# Mutating a nanobody against a MarR family regulator

The target was a MarR family transcriptional regulator from Acetobacteraceae, possibly just one domain of it. The site was a mostly helical surface mixing aromatic and charged side chains, and the binder was a 116-residue nanobody.

Target sequence: MTASAKRNNAETPKRTSRPDDSAPLVLQAFLPYRLSVVTEAVSGLFASRYQERFGISIAEWRVVAVVGEHVTQTTQEVIERTGMDRVRVSRAVIRLSDKGLLDRQPHPRDQRAQILRLTRQGQAIYRQIVPLAWELEAALAGALTDAERRQLDNILDKIGQRAKEIASGE

Starting nanobody: QVQLQESGGGLVQAGGSLRLSCVASGRTVSDLTNVWFRQAPGKERKFVAAILNGETFYAESVKGRFTISRDNAKNTVHLQMNSLKPEDTAVYYCHSIDSERGRTYWGKGTQVTVSS

Here is the predicted structure of the unmutated complex.
């Protein structure tokens, strides 16, 4: 027995035109969903290239890229630079260490942090991955004008900053 | 704001040499990752050479023939291209990556044409 069926038959067919009444969320127009879909498409492209050639995941690649760009990195710096949560970073670090691509040492002042450095094998992988990543980005950006690329950078910064403000109650 | 301006392109016979320059303004080249790309007609941009954290990187097709270098006093990145082949014909682009600000920059490109 459904009470809504009886009410729908009865009285107000035109109320569906008001914005608040019963309108469902339309995911195809919902900005966070659209961003997620684009992110998955881009990530999938990267994943296929790096997994096949180097046997590393997207999470592992992001760690390699951030640590390889700088001489050393803490786990917290990797979390901040990659935007991945701590659990995901920790798992990637363990897997990379097991693969012989990353060295870990305890941070002297924070026992939950580690100091990370690529091994010689990790550096060799990094040197191959970096140009491929740059070529793939250039191919994706080829769909954009220079002005559109600058606008996209600014839009990403604005949305990212606004999300942080909302999360902190500002 | 970073602006990049390439120069030094031109027409050269196979086996010849050219030296490309990229002058940067707005940031010091030593604070950036500096990259050369090239784009043949109808093709996608391809990596050529880079300096990242004092280390050099080269595409396999140019190793031993091209040398990337940096002149910090002139805020300039160079690409010395030796033993040029017709396959090196392309527009060469200077590209800079500012990892601290999360931004990248492109020059307008300089044409290199290698005749057989």
């Amino acid at each position: 027995m459904t009470a809504s069926a009886k009410r729908n038959n009865a009285e107000t067919p035109k109320r569906t035109s008001r914005p608040d009444d019963s309108a469902p969320l339309v995911l195809q127009a919902f900005l966070p969903y659209r961003l997620s879909v684009v992110t998955e498409a881009v990530s999938g492209l990267f994943a296929s290239r790096y997994q096949e050639r180097f046997g590393i995941s997207i999470a592992e690649w992001r760690v390699v890229a951030v640590v390889g760009e700088h001489v050393t990195q803490t786990t917290q710096e990797v979390i901040e630079r990659t935007g991945m949560d701590r659990v995901r970073v920790s798992r990637a670090v363990i897997r990379l260490s097991d693969k012989g691509l990353l060295d870990r040492q305890p941070h002297p002042r924070d026992q939950r942090a580690q100091i990370l450095r690529l091994t010689r094998q990790g550096q060799a992988i990094y040197r191959q991955i970096v140009p491929l990543a740059w070529e793939l980005e250039a191919a994706l950006a080829g769909a954009l004008t220079d002005a559109e690329r600058r606008q996209l950078d600014n839009i990403l910064d604005k949305i990212g900053q606004r999300a942080k403000e909302i999360a902190s109650g500002e | 704001q970073v602006q990049l301006q390439e120069s030094g392109g031109g027409l050269v016979q196979a086996g010849g040499s050219l030296r490309l320059s990229c002058v940067a303004s707005g940031r010091t080249v030593s604070d950036l990752t500096n990259v050369w790309f090239r784009q043949a007609p109808g093709k996608e941009r391809k990596f050529v050479a880079a300096i990242l954290n004092g280390e050099t990187f080269y595409a396999e097709s140019v190793k031993g023939r091209f040398t990337i270098s940096r002149d910090n006093a002139k805020n300039t990145v160079h690409l010395q291209m030796n033993s040029l082949k017709p396959e090196d014909t392309a527009v060469y682009y200077c590209h800079s990556i500012d990892s601290e600000r999360g931004r990248t920059y492109w020059g307008k490109g300089t044409q290199v044409t290698v005749s057989s």

All structures and outcomes here were computed, and none was checked at the bench. Numbering runs sequentially along each chain, not by an antibody scheme.

In the starting model, the nanobody's Thr33, Val35, Phe37, Phe47, Ala50 and Ile97 surrounded the target's Trp134, with CDR2 and CDR3 making polar contacts on either side. Each variant was built on, and compared with, the best design so far, the baseline. Mutated residues always belong to the nanobody, and their contact partners to the target.

## Leucine 52 to asparagine, serine 99 to arginine, arginine 103 to lysine

Leu52 grazed the target's Glu69 and Tyr126, and Ser99 hydrogen bonded to Glu69. Arg103 lay against Asp153, hydrogen bonded to Asn154 and formed a salt bridge with Asp157. With these mutations, affinity was predicted to fall.

Asn52 remained peripheral, and Arg99 touched Glu69 without the hydrogen bond. Lys103 held only Asp157, perhaps because an amine bridges fewer partners than a guanidinium.

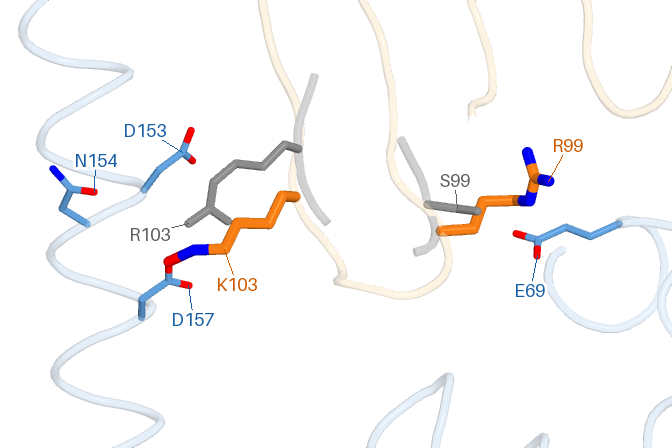
Arginine 103 to lysine and serine 99 to arginine near Glu69, Asp153, Asn154 and Asp157, with old side chains gray, new ones orange and target residues blue. These views use one predicted model apiece and draw its polar contacts as dashes; a bond that most other predictions lack is treated as absent in the text.

## Alanine 50 to threonine, phenylalanine 57 to glutamate

Ala50 sat against the target's Trp134, and Phe57 against Tyr126 and Arg127. This variant lost a great deal of predicted affinity.

It could not be placed reliably on the target. Either crowding Trp134 or swapping a packing ring for a charge could have been responsible.

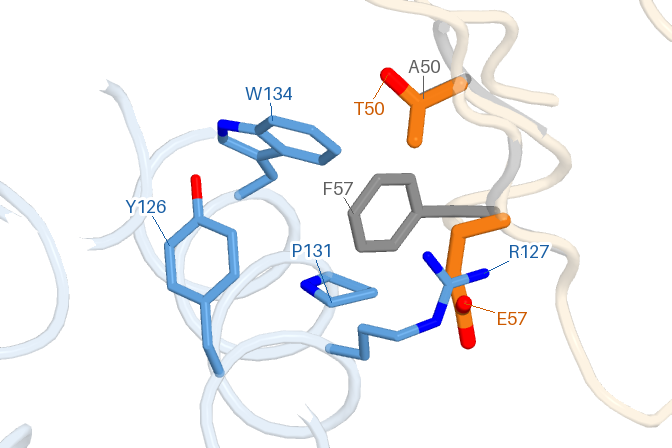
Phenylalanine 57 to glutamate and alanine 50 to threonine, laid onto the earlier design's pose near Tyr126, Arg127 and Trp134.

## Alanine 50 to tyrosine, phenylalanine 57 to tyrosine, threonine 104 to isoleucine

Ala50 and Phe57 had those same contacts, while Thr104 brushed the target's Arg149. In this variant, the modelled interaction was severely weakened.

Again no dependable pose emerged. A tyrosine may not fit alanine's space beside Trp134, though any of the mutations could have contributed.

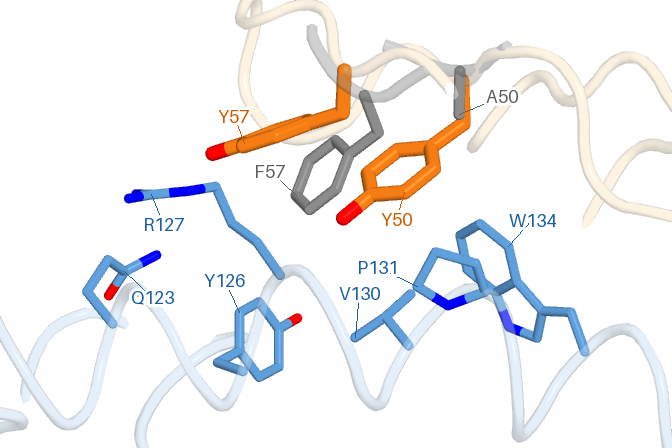
Phenylalanine 57 and alanine 50 to tyrosine, near Tyr126, Arg127 and Trp134.

## Leucine 52 to glutamine, glycine 102 to arginine

Leu52 only skimmed the target's Glu69 and Tyr126, and Gly102 had no lasting contact. The predicted outcome was a gain of affinity, and both mutations joined the baseline.

Gln52 hydrogen bonded to Tyr126, and Arg102 brought a positive charge loosely alongside Asp153 and Asp157. Either could have helped.

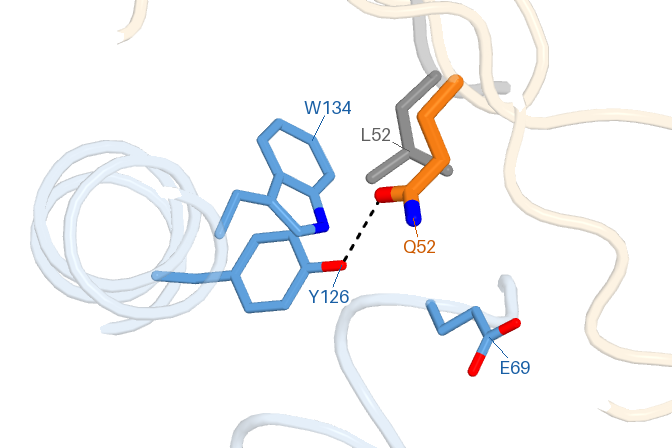
Leucine 52 to glutamine, near Glu69, Tyr126 and Trp134.

## Asparagine 53 to lysine, threonine 56 to glutamine, threonine 104 to glutamate

Asn53 hydrogen bonded to the backbone of the target's Glu69, Thr56 used its own backbone to bond to Arg127, and Thr104 now bonded to Arg149. With these mutations, affinity was expected to drop sharply.

The model found no convincing pose. Repulsion between Glu104 and the target's Glu137 and Asp153 was one possible cause.

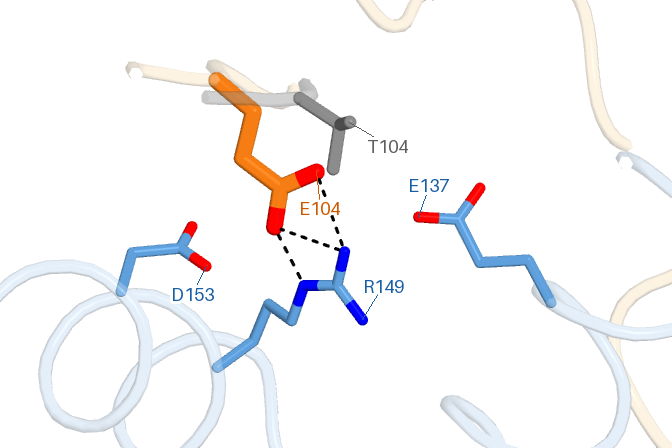
Threonine 104 to glutamate, near Glu137, Arg149 and Asp153.

## Threonine 56 to tyrosine

Thr56 held the target's Arg127 through a backbone hydrogen bond. The tyrosine variant gained predicted affinity and became the baseline.

Tyr56 kept that bond and added nothing evident, so the contacts did not explain the gain.

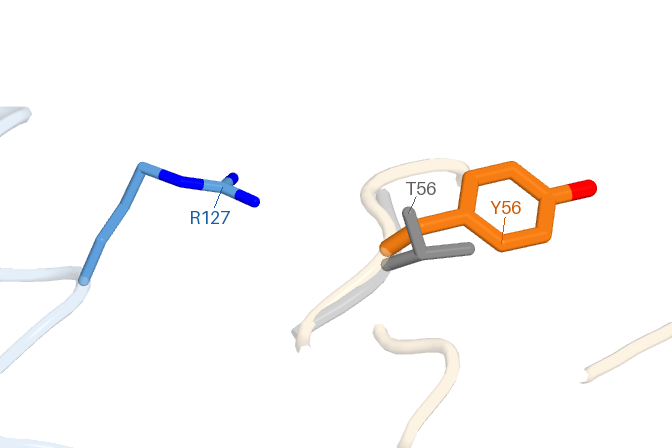
Threonine 56 to tyrosine, beside Arg127.

## Glutamine 52 to alanine, asparagine 53 to glutamine, phenylalanine 57 to glutamine

Gln52 bonded to the target's Tyr126, Asn53 bonded to the Glu69 backbone, and Phe57 rested on Tyr126 and Arg127. In this variant, the computed interaction was weakened.

Ala52 and Gln53 made no steady contact, and Gln57 only grazed Arg127, Val130 and Pro131. CDR2 had apparently loosened at all three positions.

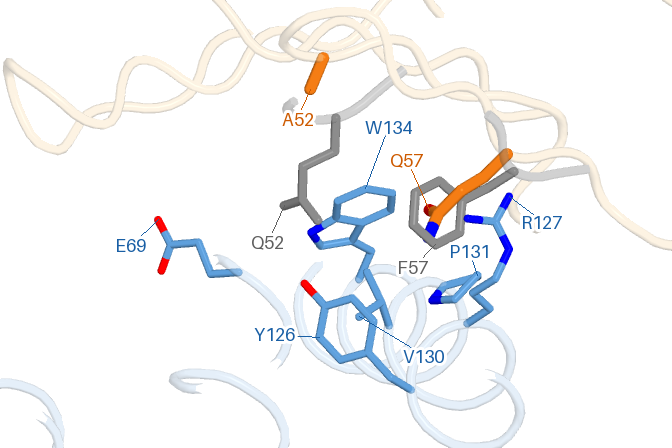
Phenylalanine 57 to glutamine and glutamine 52 to alanine, near Glu69, Tyr126, Arg127 and Val130.

## Phenylalanine 57 to arginine

Phe57 lay against the target's Tyr126 and Arg127. For arginine here, the prediction was a loss of affinity.

Arg57 made only glancing contacts. The nanobody's Gln52 settled onto Trp134, but it, Asn53 and Tyr56 all lost their hydrogen bonds. This suggested that hydrophobic packing at 57 steadied the loop, and a positive charge beside Arg127 probably did not help.

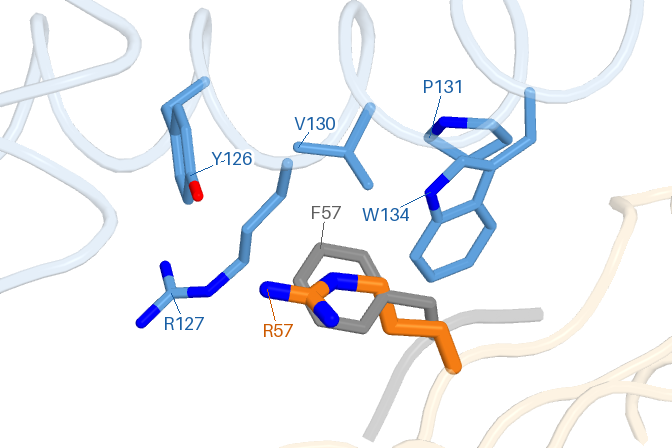
Phenylalanine 57 to arginine, near Tyr126, Arg127 and Trp134.

## Asparagine 53 to lysine, glutamate 55 to glutamine

Asn53 bonded to the backbone of the target's Glu69, and Glu55 formed a salt bridge with Arg127. With both replaced, affinity was predicted to hold about steady, so the baseline stayed.

Lys53 leaned on Glu69, Gln55 hydrogen bonded to Gln123 and the Gly68 backbone, and the nanobody's Phe57 picked up Trp134. The new contacts seemingly offset the lost ones.

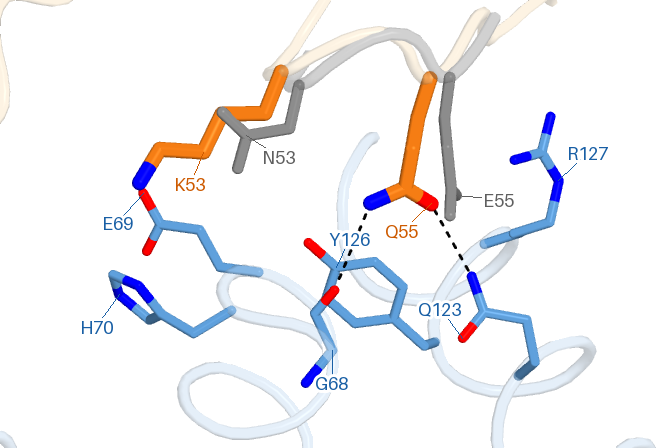
Glutamate 55 to glutamine and asparagine 53 to lysine, near Gly68, Glu69, Gln123 and Arg127.

## Threonine 33 to isoleucine, tyrosine 56 to phenylalanine, arginine 103 to serine

Thr33 touched the target's Trp134, Tyr56's backbone bonded to Arg127, and Arg103 engaged Asp153, Asn154 and Asp157. This variant lost much of its predicted affinity.

No trustworthy pose was found. Serine lacks arginine's reach and charge, making it a plausible but unproven cause.

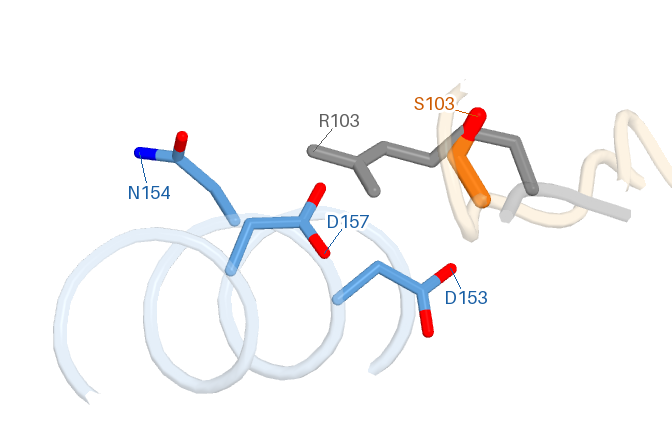
Arginine 103 to serine, near Asp153, Asn154 and Asp157.

## Threonine 28 to serine

Thr28, in CDR1, had no consistent contact with the target. In the serine variant, the modelled interaction was essentially preserved.

Ser28 also sat off the interface, which likely explained the indifference. It was not carried forward.

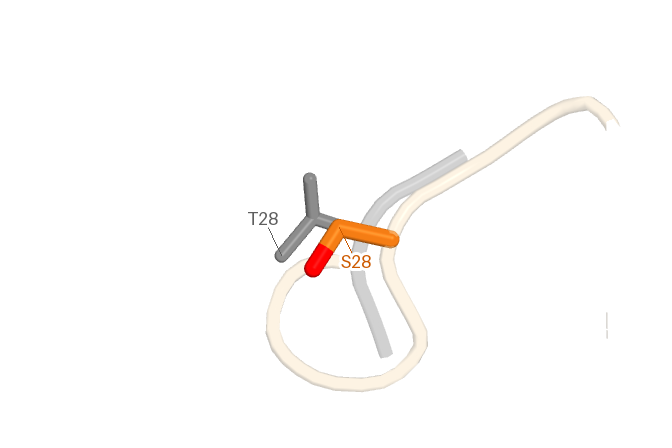
Threonine 28 to serine, with no target residue close enough to draw.

## Threonine 33 to aspartate

Thr33 packed against the target's Trp134. For aspartate, the predicted outcome was lower affinity.

Asp33 made no steady contact, and although the nanobody's Gln52 reached Trp134, Phe57 let go of Tyr126. A carboxylate was probably a poor substitute for threonine's methyl group beside the indole ring.

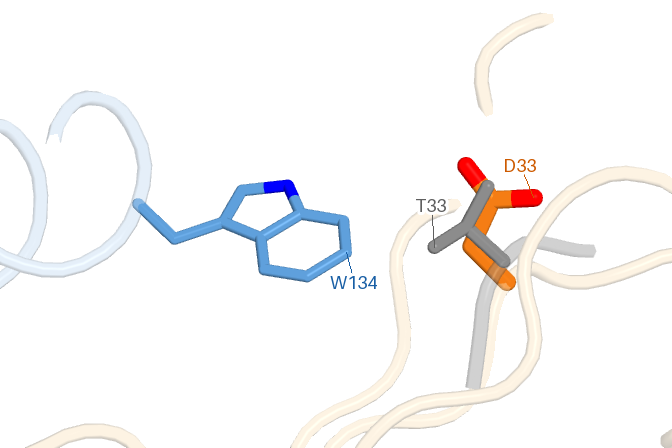
Threonine 33 to aspartate, beside Trp134.

## Glutamine 52 to leucine, glutamate 55 to glutamine, isoleucine 97 to valine

Gln52 bonded to the target's Tyr126, Glu55 paired with Arg127, and Ile97 touched Trp134. With these mutations, affinity was expected to stay about level, and none was kept.

Leu52 lost the hydrogen bond and the shorter Val97 fell away from Trp134. Gln55 again bonded to Gly68 and Gln123, possibly compensating.

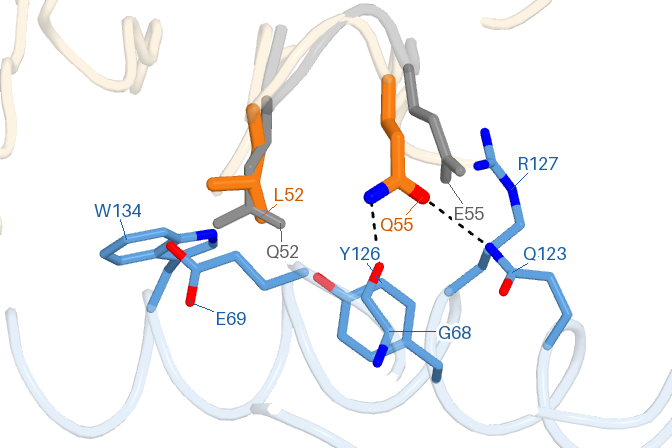
Glutamate 55 to glutamine and glutamine 52 to leucine, near Gly68, Gln123, Tyr126 and Arg127.

## Threonine 104 to tryptophan

Thr104 hydrogen bonded to the target's Arg149. The tryptophan variant lost predicted affinity by a wide margin.

Trp104 pressed against Glu137 and Arg149 without that bond. Its ring may have been too bulky for this charged spot, so extra contact brought no benefit.

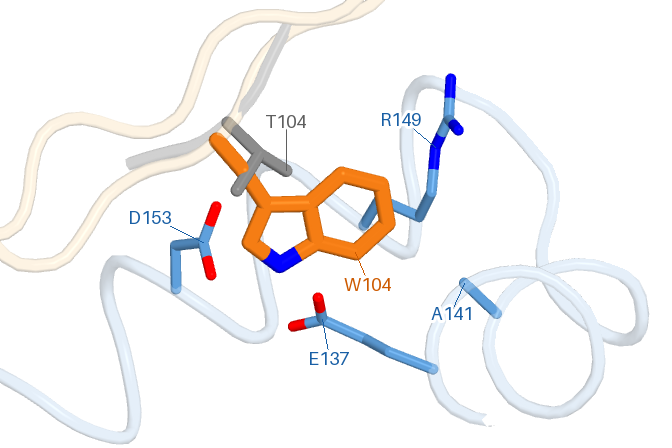
Threonine 104 to tryptophan, near Glu137, Ala141, Arg149 and Asp153.

## Phenylalanine 57 to leucine, threonine 104 to valine

Phe57 rested on the target's Tyr126 and Arg127, and Thr104 bonded to Arg149. In this variant, the computed interaction was roughly preserved, leaving the baseline unchanged.

Leu57 packed against Arg127 and Trp134, and the nanobody's Gln52 also met Trp134. Val104 merely brushed Arg149 and Asp153. Hydrophobicity at 57 and small size at 104 thus seemed to matter more than the ring or the hydroxyl.

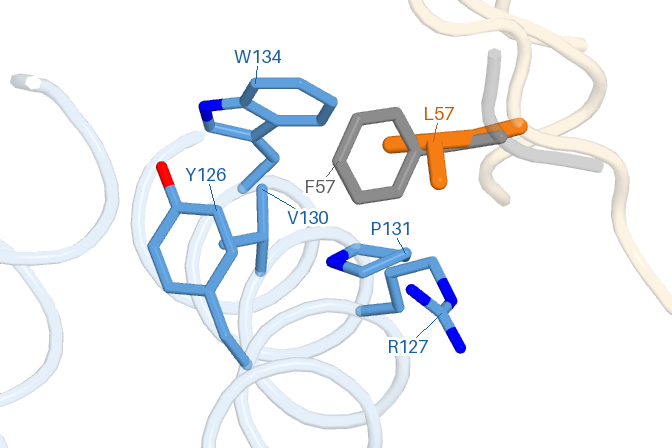
Phenylalanine 57 to leucine, near Tyr126, Arg127 and Trp134.

## Asparagine 53 to lysine, glutamate 55 to glutamine, isoleucine 97 to arginine

Asn53 bonded to the backbone of the target's Glu69, Glu55 paired with Arg127, and Ile97 touched Trp134. The prediction was a gain of affinity, and all three entered the baseline.

Arg97 kept the Trp134 packing and added a salt bridge to Glu137. Lys53 formed one with Glu69, and Gln55 bonded to Gly68, Gln123 and Arg127. Since Lys53 and Gln55 together had been neutral, Arg97 made the difference in this background, probably by offering a greasy stem to the ring and a charged tip to the acid.

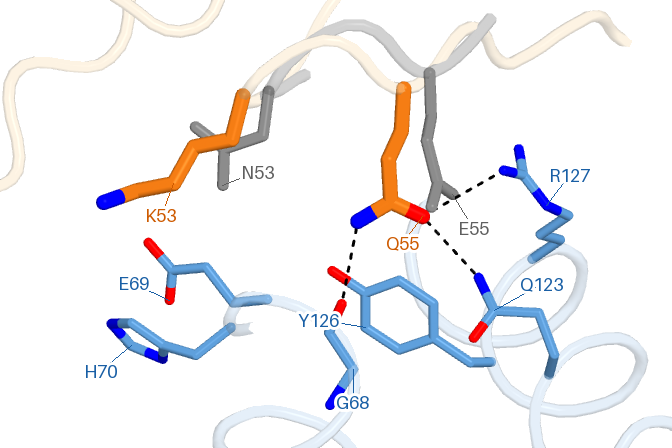
Glutamate 55 to glutamine and asparagine 53 to lysine, near Gly68, Glu69, Gln123 and Arg127.

## Phenylalanine 57 to tyrosine, arginine 102 to phenylalanine, arginine 103 to leucine

Phe57 now covered the target's Tyr126, Arg127, Val130 and Pro131. Both arginines formed salt bridges with Asp157, and Arg103 also engaged Asp153 and Asn154. With these mutations, affinity was predicted to fall steeply.

Phe102 packed against Glu137 and Asp153, bonding to the latter through its backbone, and Leu103 touched Asp153, but both salt bridges were gone. Tyr57 lost Tyr126, and the nanobody's Gln52, Lys53 and Gln55 each lost a contact. Either region could have driven the drop.

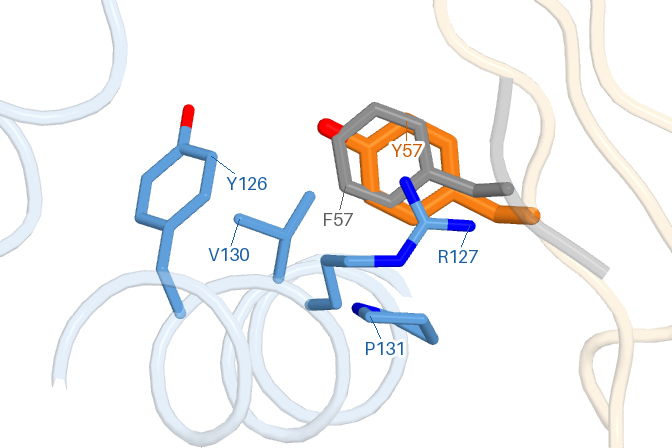
Phenylalanine 57 to tyrosine, near Tyr126, Arg127, Val130 and Pro131.

## Phenylalanine 57 to tyrosine, arginine 103 to asparagine

Phe57 spanned the same target patch, and Arg103 held Asp153, Asn154 and Asp157. This variant also lost a great deal of predicted affinity.

Asn103 made no lasting contact, Tyr57 again missed Tyr126, and the same neighbouring CDR2 contacts disappeared. The added hydroxyl may have displaced the loop, but its effect could not be separated from losing Arg103.

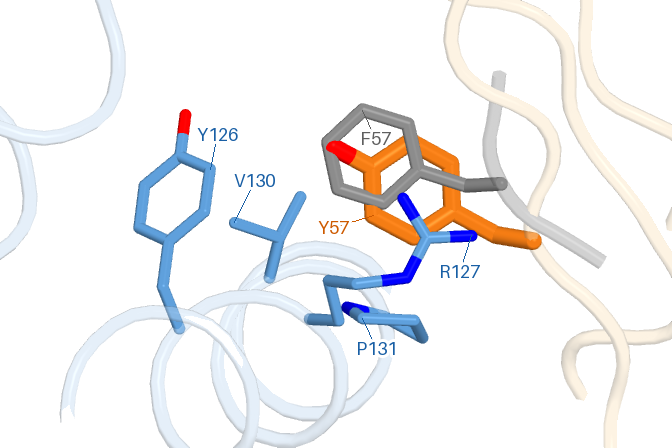
Phenylalanine 57 to tyrosine, beside Tyr126, Arg127, Val130 and Pro131.

## The best design and what the target wants

The best design carried leucine 52 to glutamine, asparagine 53 to lysine, glutamate 55 to glutamine, threonine 56 to tyrosine, isoleucine 97 to arginine and glycine 102 to arginine. It was predicted to bind far better than the start, with a confidently modelled interface.

Final nanobody: QVQLQESGGGLVQAGGSLRLSCVASGRTVSDLTNVWFRQAPGKERKFVAAIQKGQYFYAESVKGRFTISRDNAKNTVHLQMNSLKPEDTAVYYCHSRDSERRRTYWGKGTQVTVSS

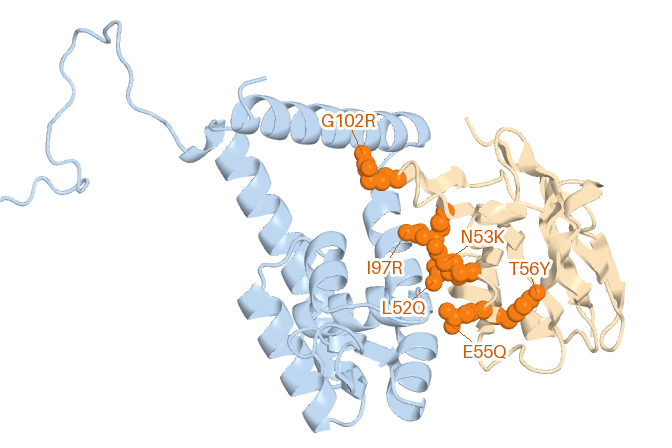
The whole final complex, with the target pale blue, the nanobody pale orange and side chains that differ from the start as orange spheres.

The predictions favored a largely nonpolar cradle for the target's Trp134, built from the nanobody's Thr33, Val35, Phe37, Phe47 and Ala50, with Trp106 resting on the target's Ala138. Position 57 did best as phenylalanine, with leucine apparently tolerated. Around it, the models favored glutamines at 52 and 55 as hydrogen bonding partners, and tyrosine at 56 for reasons that stayed unclear.

They also favored positive charges facing the target's acids: Arg97 at Glu137, Arg102 and Arg103 at Asp157 and, less certainly, Lys53 at Glu69.

The clearest things to avoid were aspartate at 33, arginine at 57 and tryptophan at 104, each of which lowered predicted affinity alone. Enlarging Ala50, putting other polar residues at 57 and replacing Arg103 also accompanied predicted losses every time, though always alongside other mutations.